A binder for this site on the DUF6017 domain-containing protein from Bacillota has to deal with two kinds of chemistry on one largely helical surface. Part of it is rich in glutamates, whose charges are costly to take out of water without a partner, while another part mixes tyrosine, valine and leucine with polar side chains.

The target sequence is: MSLTEMESYRDLILENIEYDHLCREFTSCRENLDEIVELMVETVCAKRKTTRITGSDFPHEVVRSRFLKLDSSHIEFVMECLHNNTTQVRNMKQYLLTVLFNAPTTMSNHYTAQVNHDLYGEAAR

The starting design, a 66-residue minibinder, is: DAERREIIFHRASAKLKNFYRYADIVFEQALAAAGGDAAEDAEIYRKHEQIMGRYFRDFLAIVQNN

The predicted pose of the binder on its target:
Amino acid sequence: MSLTEMESYRDLILENIEYDHLCREFTSCRENLDEIVELMVETVCAKRKTTRITGSDFPHEVVRSRFLKLDSSHIEFVMECLHNNTTQVRNMKQYLLTVLFNAPTTMSNHYTAQVNHDLYGEAAR
Amino acid sequence: DAERREIIFHRASAKLKNFYRYADIVFEQALAAAGGDAAEDAEIYRKHEQIMGRYFRDFLAIVQNN
Repeated sequence: MSLTEMESYRDLILENIEYDHLCREFTSCRENLDEIVELMVETVCAKRKTTRITGSDFPHEVVRSRFLKLDSSHIEFVMECLHNNTTQVRNMKQYLLTVLFNAPTTMSNHYTAQVNHDLYGEAAR
Repeated sequence: DAERREIIFHRASAKLKNFYRYADIVFEQALAAAGGDAAEDAEIYRKHEQIMGRYFRDFLAIVQNN
């Protein structure tokens, strides 16, 4: 993949996640945000048939498509996961790939559980 | 300052947008399960309006207390 093509994907990713706003939000941990962005660019631009996430191989196009759909809410969620993880991360790249790949599902489960709790939890119990 | 308030507003707006999205999903699923029963539909609409109002008030509290 050419450098011009990589720069185009980088620009698209930065637009999708609203990078300028995230930079202002995460001023003190800008290095972590930039590490996530570079990993996303590397993953999206990679030429391979499969990508390994959490011990399972996925068609690379599935991984690429999911990363291109991540928005600022997903990245905020991932940054919070990093902040709350006080243990030593032995493989940061694999950890970030896993959390990024699962973010849409994990966030959906989180918000749906909260909505159901807000609607029924206190009154039903 | 104004820049800090913009960051708080953007983050609160994103959070509200997510709560609205998933509250709508729960609402549509409840309507489908009710199968068109008028009494159940009315209660589902009432709870949806209640929770949407609650999430907006939570948003305002964050933004106004900056």

Every structure and binding outcome here is a computer prediction, with nothing measured. Each candidate is built on the current lead, initially the starting design, and compared with it. Substitutions are always in the binder.

The first candidate changes glutamate 6 to phenylalanine and isoleucine 51 to tyrosine, and the calculation strongly disfavors it. In the lead, Glu6 on helix 1 forms a salt bridge with target Arg24, and Ile51 on helix 2 rests against target Asp118 and Leu119. The variant has no reliable modelled position, so lost charge pairing and crowding by the rings are only possible explanations.

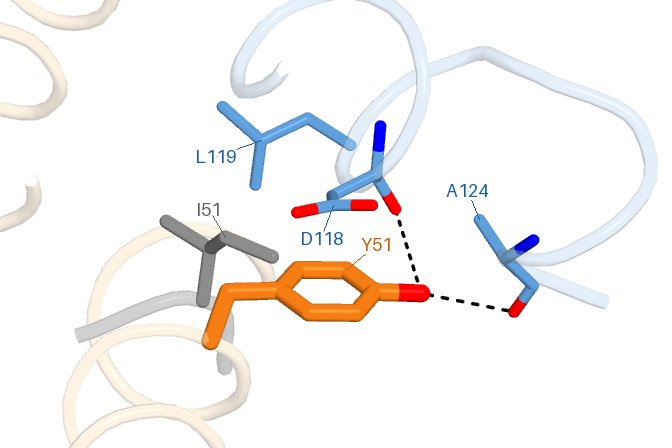
Isoleucine 51 to tyrosine beside target Asp118 and Leu119, with the old side chain gray, the new one orange and target residues blue. The close-ups each come from a single predicted structure, whose polar contacts are dashed; some don't hold up in repeat predictions, and the text doesn't count them.

Changing phenylalanine 19 to tryptophan and arginine 54 to serine is disfavored. Phe19 normally lies against target Tyr111 and Gln114, while Arg54 pairs with target Asp118. Tryptophan needs more room and serine cannot supply the charge, but the predicted complex is too uncertain to show which matters.

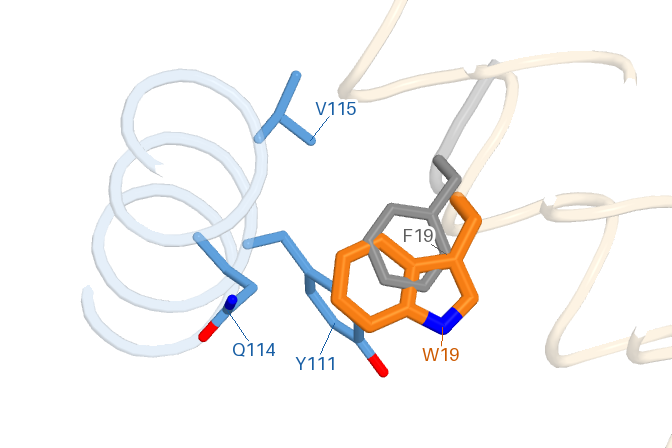
Phenylalanine 19 to tryptophan, with target Tyr111, Gln114 and Val115.

Next come arginine 11 to tyrosine and arginine 54 to lysine, to which the calculation is roughly indifferent, so the lead stays. Position 11 exchanges a salt bridge with target Glu25 for packing against target His83. Lys54 preserves the bridge to target Asp118, and binder Lys47 picks up target Leu119. The gains may simply offset the loss.

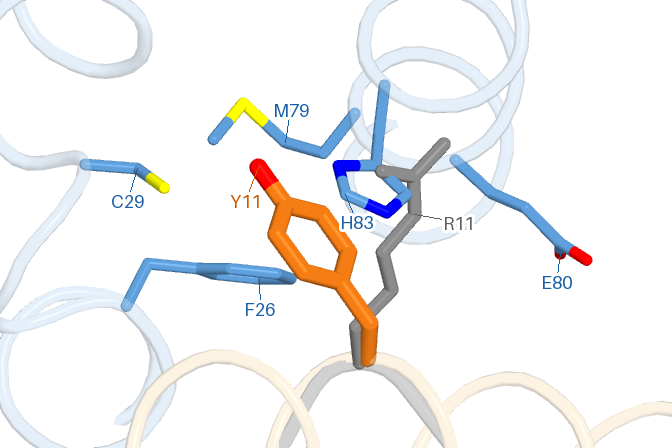
Arginine 11 to tyrosine near target Glu80 and His83, with the old binder overlaid on the new pose.

A candidate with lysine 15 to isoleucine and isoleucine 25 to arginine is favored and becomes the current lead. Position 15 only grazes target Tyr111 before and after. Ile25 has no consistent partner, whereas Arg25 just reaches target Ser108, a polar neighbor that may suit it better. Elsewhere, binder His10 gains a hydrogen bond to target His21 and binder Val26 meets target Asn116, so the benefit could be indirect. Neither substitution can be credited alone.

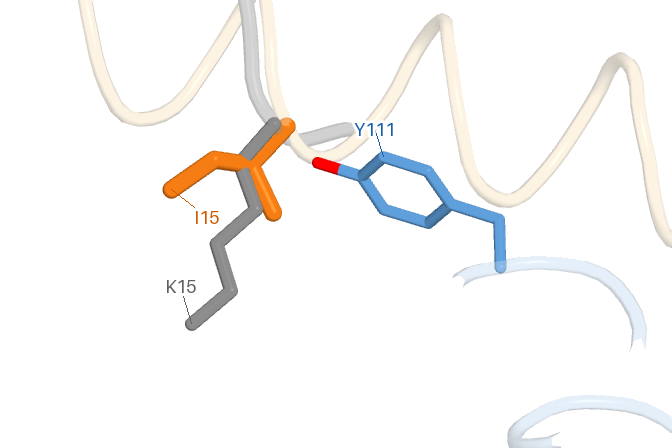
Lysine 15 to isoleucine beside target Tyr111.

Arginine 21 to lysine, made alone, is favored by the calculation and carried forward. Neither side chain holds a steady contact with the target from this spot on helix 1, and both are positive. The contacts do not explain the gain.

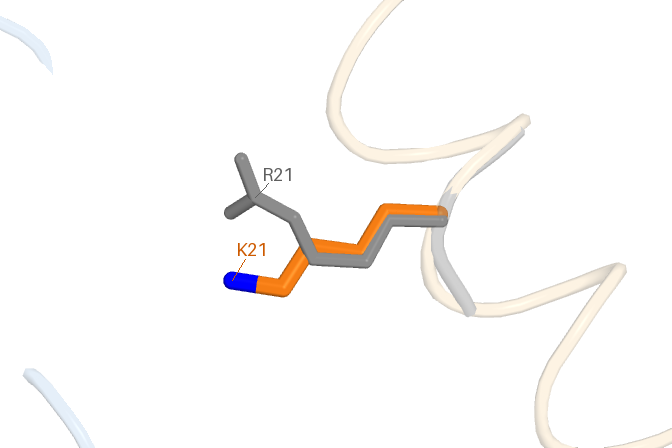
Arginine 21 to lysine, with no target residue near enough to draw.

Combining glutamate 6 to aspartate with isoleucine 15 to tryptophan is disfavored. Asp6 still bridges to target Arg24, but Trp15 gives up the light touch on target Tyr111. Binder His10 loses its hydrogen bonds to target Glu18 and His21, although binder Phe19 gains target Val115. Either the shorter acid or the bulky ring might shift helix 1 enough to disturb the histidine.

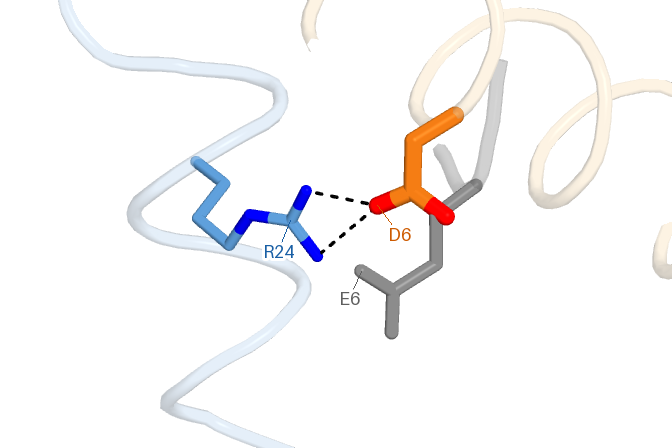
Glutamate 6 to aspartate opposite target Arg24.

With glutamate 6 to leucine and histidine 48 to tryptophan, the candidate is heavily disfavored. Leucine cannot replace the charge pairing with target Arg24, and tryptophan adds bulk on helix 2 where His48 only brushes target Leu119. No dependable arrangement of the complex emerges, which leaves the cause open.

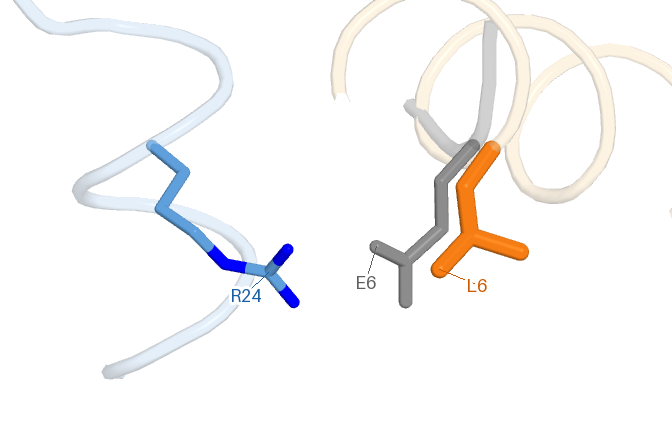
Glutamate 6 to leucine near target Arg24, with the variant overlaid on the earlier design's pose.

Isoleucine 7 to valine together with lysine 47 to leucine is strongly disfavored. Ile7 spans target His21, Arg24 and Glu25, and valine, one carbon smaller, no longer reaches His21. On helix 2, Lys47 donates a hydrogen bond to the backbone of target Leu119. Leucine sits against target Leu119 and Ala123, but its side chain has no donor, so each helix gives something up.

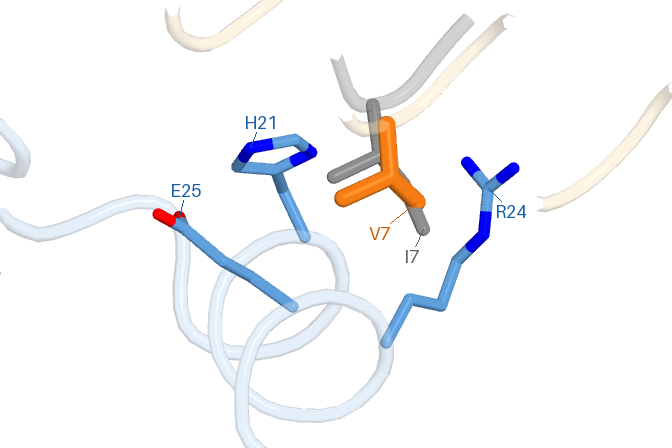
Isoleucine 7 to valine among target His21, Arg24 and Glu25.

The single substitution of valine 26 to phenylalanine is disfavored by the calculation. Val26 touches target Val115 and Asn116, and the ring keeps both while extending to target Leu119 and Tyr120. The wider contact does not account for the result, though a large ring could be straining the fit where a compact side chain sits comfortably.

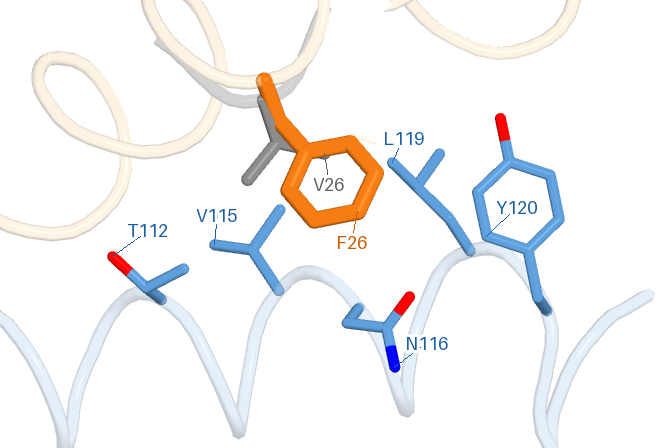
Valine 26 to phenylalanine, with target Val115, Asn116, Leu119 and Tyr120.

Glutamate 6 to proline, also made alone, is disfavored. The salt bridge to target Arg24 disappears, as do the hydrogen bonds from binder His10, a turn away, to target Glu18 and His21. Proline lacks both the charge and the backbone NH used in a helix, so the penalty may reflect local distortion as well as the missing bridge.

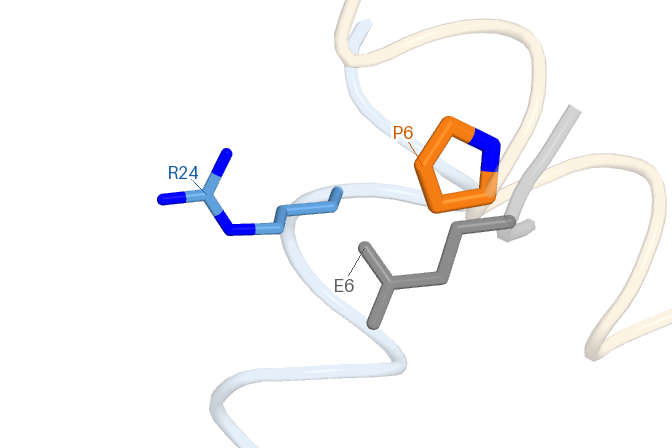
Glutamate 6 to proline beside target Arg24.

Pairing histidine 10 to asparagine with isoleucine 51 to tyrosine is strongly disfavored, and the binder cannot be placed with confidence. Asparagine may be too short to reproduce the histidine's bonds to target Glu18 and His21. Tyrosine may fit poorly against target Asp118 and Leu119, a suspicion consistent with the first candidate, although neither case isolates it.

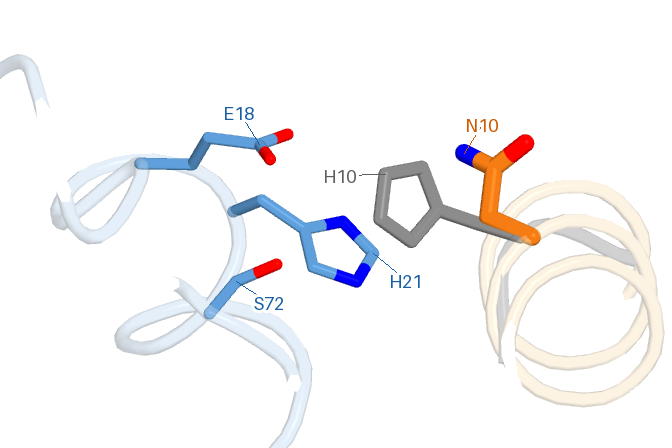
Histidine 10 to asparagine near target Glu18, His21 and Ser72, with the variant overlaid on the earlier design's pose.

Taken by itself, lysine 47 to leucine is disfavored. The hydrogen bond to the backbone of target Leu119 goes, leaving only glancing contact with that residue and target Tyr120. This suggests that a donor is worth more here than a hydrophobic side chain. The penalty is milder than when isoleucine 7 to valine accompanies it on the same lead, implying that the valine carries its own cost in that pair.

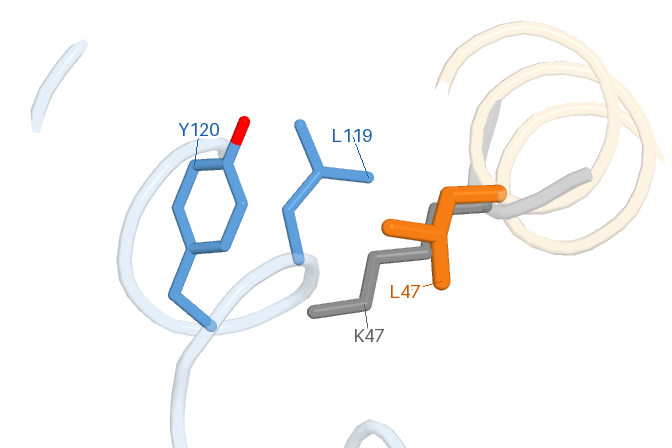
Lysine 47 to leucine beside target Leu119 and Tyr120.

The next candidate carries tyrosine 22 to alanine and arginine 54 to lysine. The calculation strongly favors it, making it the current lead. Tyr22 lies against target Ser108 and Tyr111, and alanine keeps only Tyr111, while position 54 loses its salt bridge and now just skims target Asp118.

The new contacts appear elsewhere on helix 1: Arg25 hydrogen bonds to target Ser108, Glu3 leans on target Arg24, and His10 settles against target Glu18. Removing the tyrosine ring plausibly lets the helix seat better and opens access to the serine. However, the lysine's earlier appearance is also in a pair, so the two contributions remain unseparated.

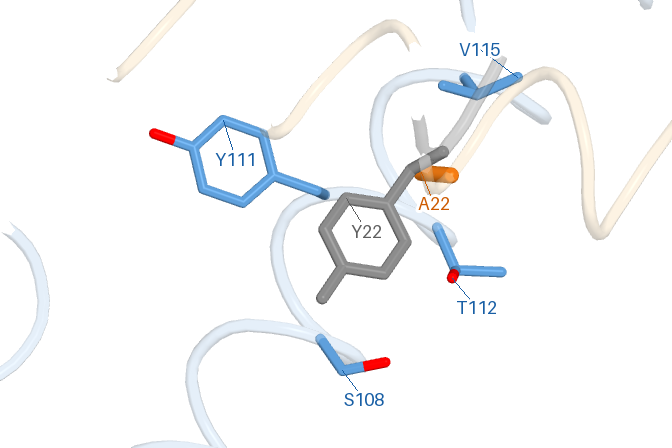
Tyrosine 22 to alanine, with target Ser108, Tyr111, Thr112 and Val115.

Arginine 11 to valine is heavily disfavored. In the current lead, Arg11 forms salt bridges with target Glu25, Glu76 and Glu80, and with valine there is no trustworthy model of the complex. A short, nonpolar side chain can probably neither reach nor compensate that acidic cluster. Tyrosine's earlier tolerance comes in a different setting, where arginine bridges only to Glu25 and the ring finds other packing.

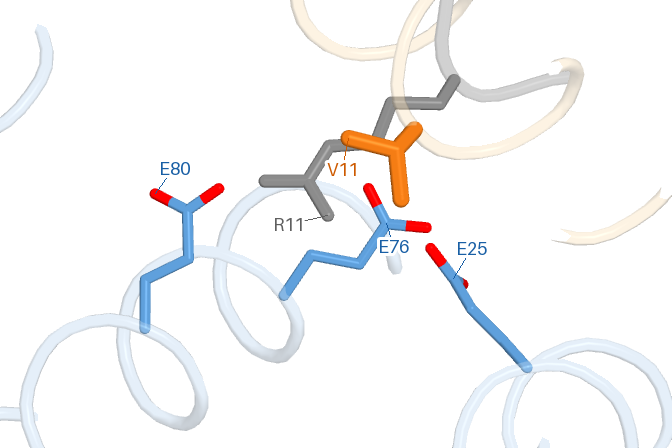
Arginine 11 to valine facing target Glu25, Glu76 and Glu80.

A candidate combining glutamate 3 to tryptophan with arginine 25 to asparagine is disfavored. Trp3 only grazes target Arg24, where the glutamate packs, and Asn25 loses the arginine's hydrogen bonds to target Ser108 and Thr112, perhaps because it is too short to reach them. Binder His10 also stops packing against target Glu18.

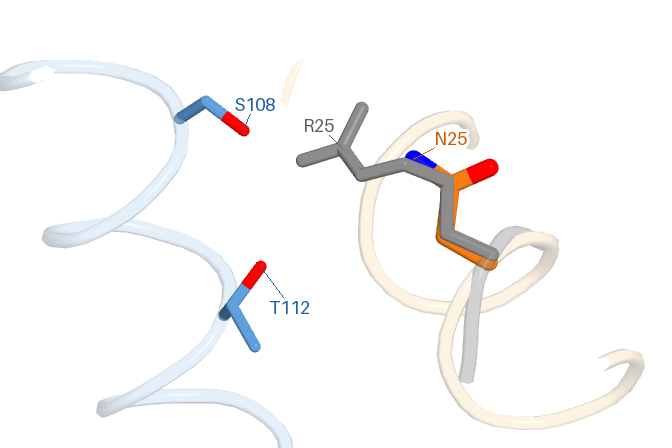
Arginine 25 to asparagine near target Ser108 and Thr112.

When arginine 11 to glutamate joins arginine 25 to glutamate, the calculation strongly disfavors the result. Glu11 puts negative charge close to target Glu25 and Glu76, probably turning attraction into repulsion. At binder position 25, hydrogen bonds to target Ser108 and Thr112 fade to marginal contact. Binder Glu3 and Ile7 also lose their packing on target Arg24 and Glu25, respectively. The previous candidate gives up the same hydrogen bonds, so the like charges at the target's acidic cluster may explain the larger penalty here.

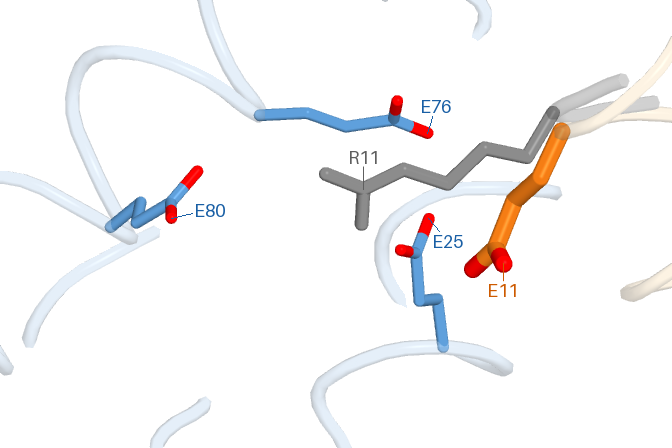
Arginine 11 to glutamate facing target Glu25, Glu76 and Glu80.

Then comes arginine 11 to lysine with arginine 25 to serine, which the calculation disfavors. Lys11 keeps the positive charge yet makes only faint contact with target Glu25 and Glu76, and Ser25 loses target Ser108 and Thr112. Arginine's reach and broad, hydrogen-bonding tip may matter at both positions.

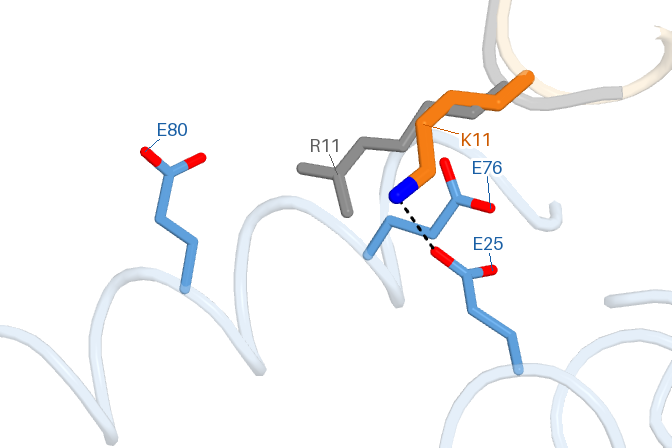
Arginine 11 to lysine, with target Glu25, Glu76 and Glu80.

Histidine 10 to tryptophan plus tyrosine 55 to asparagine is strongly disfavored. Trp10 keeps the hydrogen bond to target Glu18 and spreads onto target Leu22, Ser72 and Glu76, but loses the bond to target His21. Asn55 still bonds to target Asp118 without the ring's packing there and on target Val115. Binder Glu3, Ile7 and Phe19 all lose packing, with Phe19 moving from target Tyr111 to Asp118, which suggests a displaced helix.

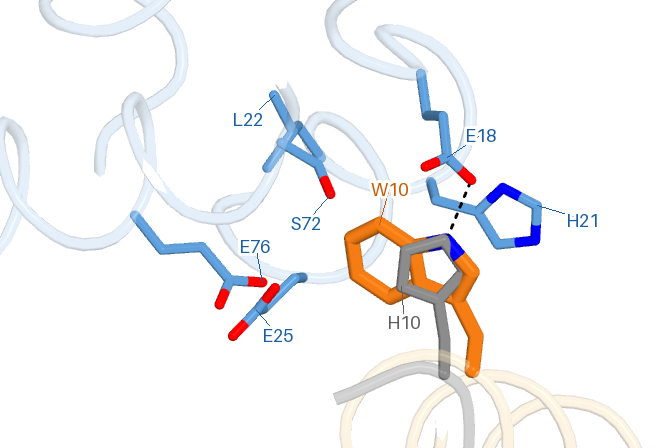
Histidine 10 to tryptophan among target Glu18, His21, Leu22, Ser72 and Glu76.

For alanine 14 to arginine with isoleucine 51 to leucine, the calculation disfavors the pair. Ala14 scarcely reaches target Ser73, while arginine packs there and hydrogen bonds to target Ser72. Against that, Leu51 loses target Leu119, and binder Ile7, Arg11 and Lys47 lose their contacts with target His21, Glu76 and Tyr120, respectively. The new bond apparently does not repay these losses.

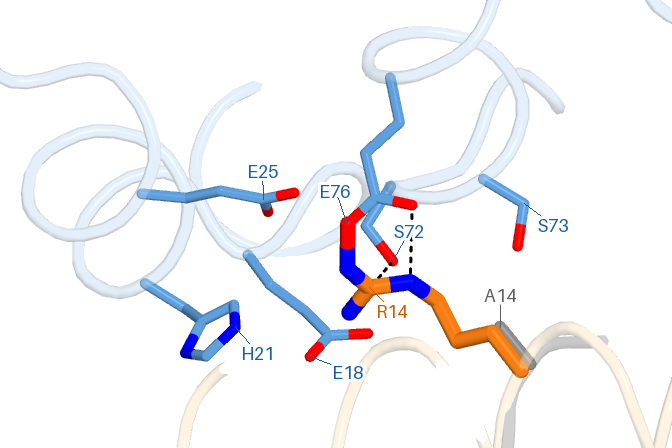
Alanine 14 to arginine near target Ser72, Ser73 and Glu76.

The best design overall, strongly favored over the start and with a confidently predicted interface, carries lysine 15 to isoleucine, arginine 21 to lysine, tyrosine 22 to alanine, isoleucine 25 to arginine and arginine 54 to lysine. Its sequence is: DAERREIIFHRASAILKNFYKAADRVFEQALAAAGGDAAEDAEIYRKHEQIMGKYFRDFLAIVQNN

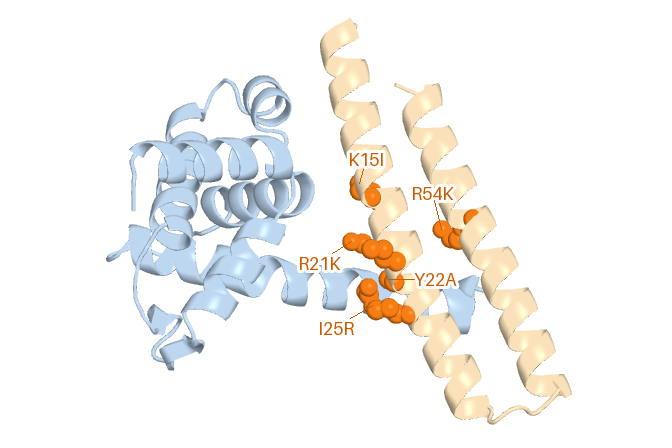
The whole final complex, with the target pale blue, the binder pale orange and side chains that differ from the start as orange spheres.

Against the target's charged patch, the predictions favor a binder with arginine at 11 for the glutamate cluster, glutamate at 6 for target Arg24, and isoleucine at 7 and histidine at 10 for close packing and hydrogen bonds. Along the target helix from Ser108 to Tyr120, they favor long donors at binder positions 25 and 47, packing from Phe19, Val26, Ile51 and Tyr55, and a small residue at 22, at least alongside Lys54. They argue against valine or an acid at 11, proline at 6, leucine at 47 and phenylalanine at 26. Large rings at 10 and 51 also deserve caution, though they appear only in paired substitutions.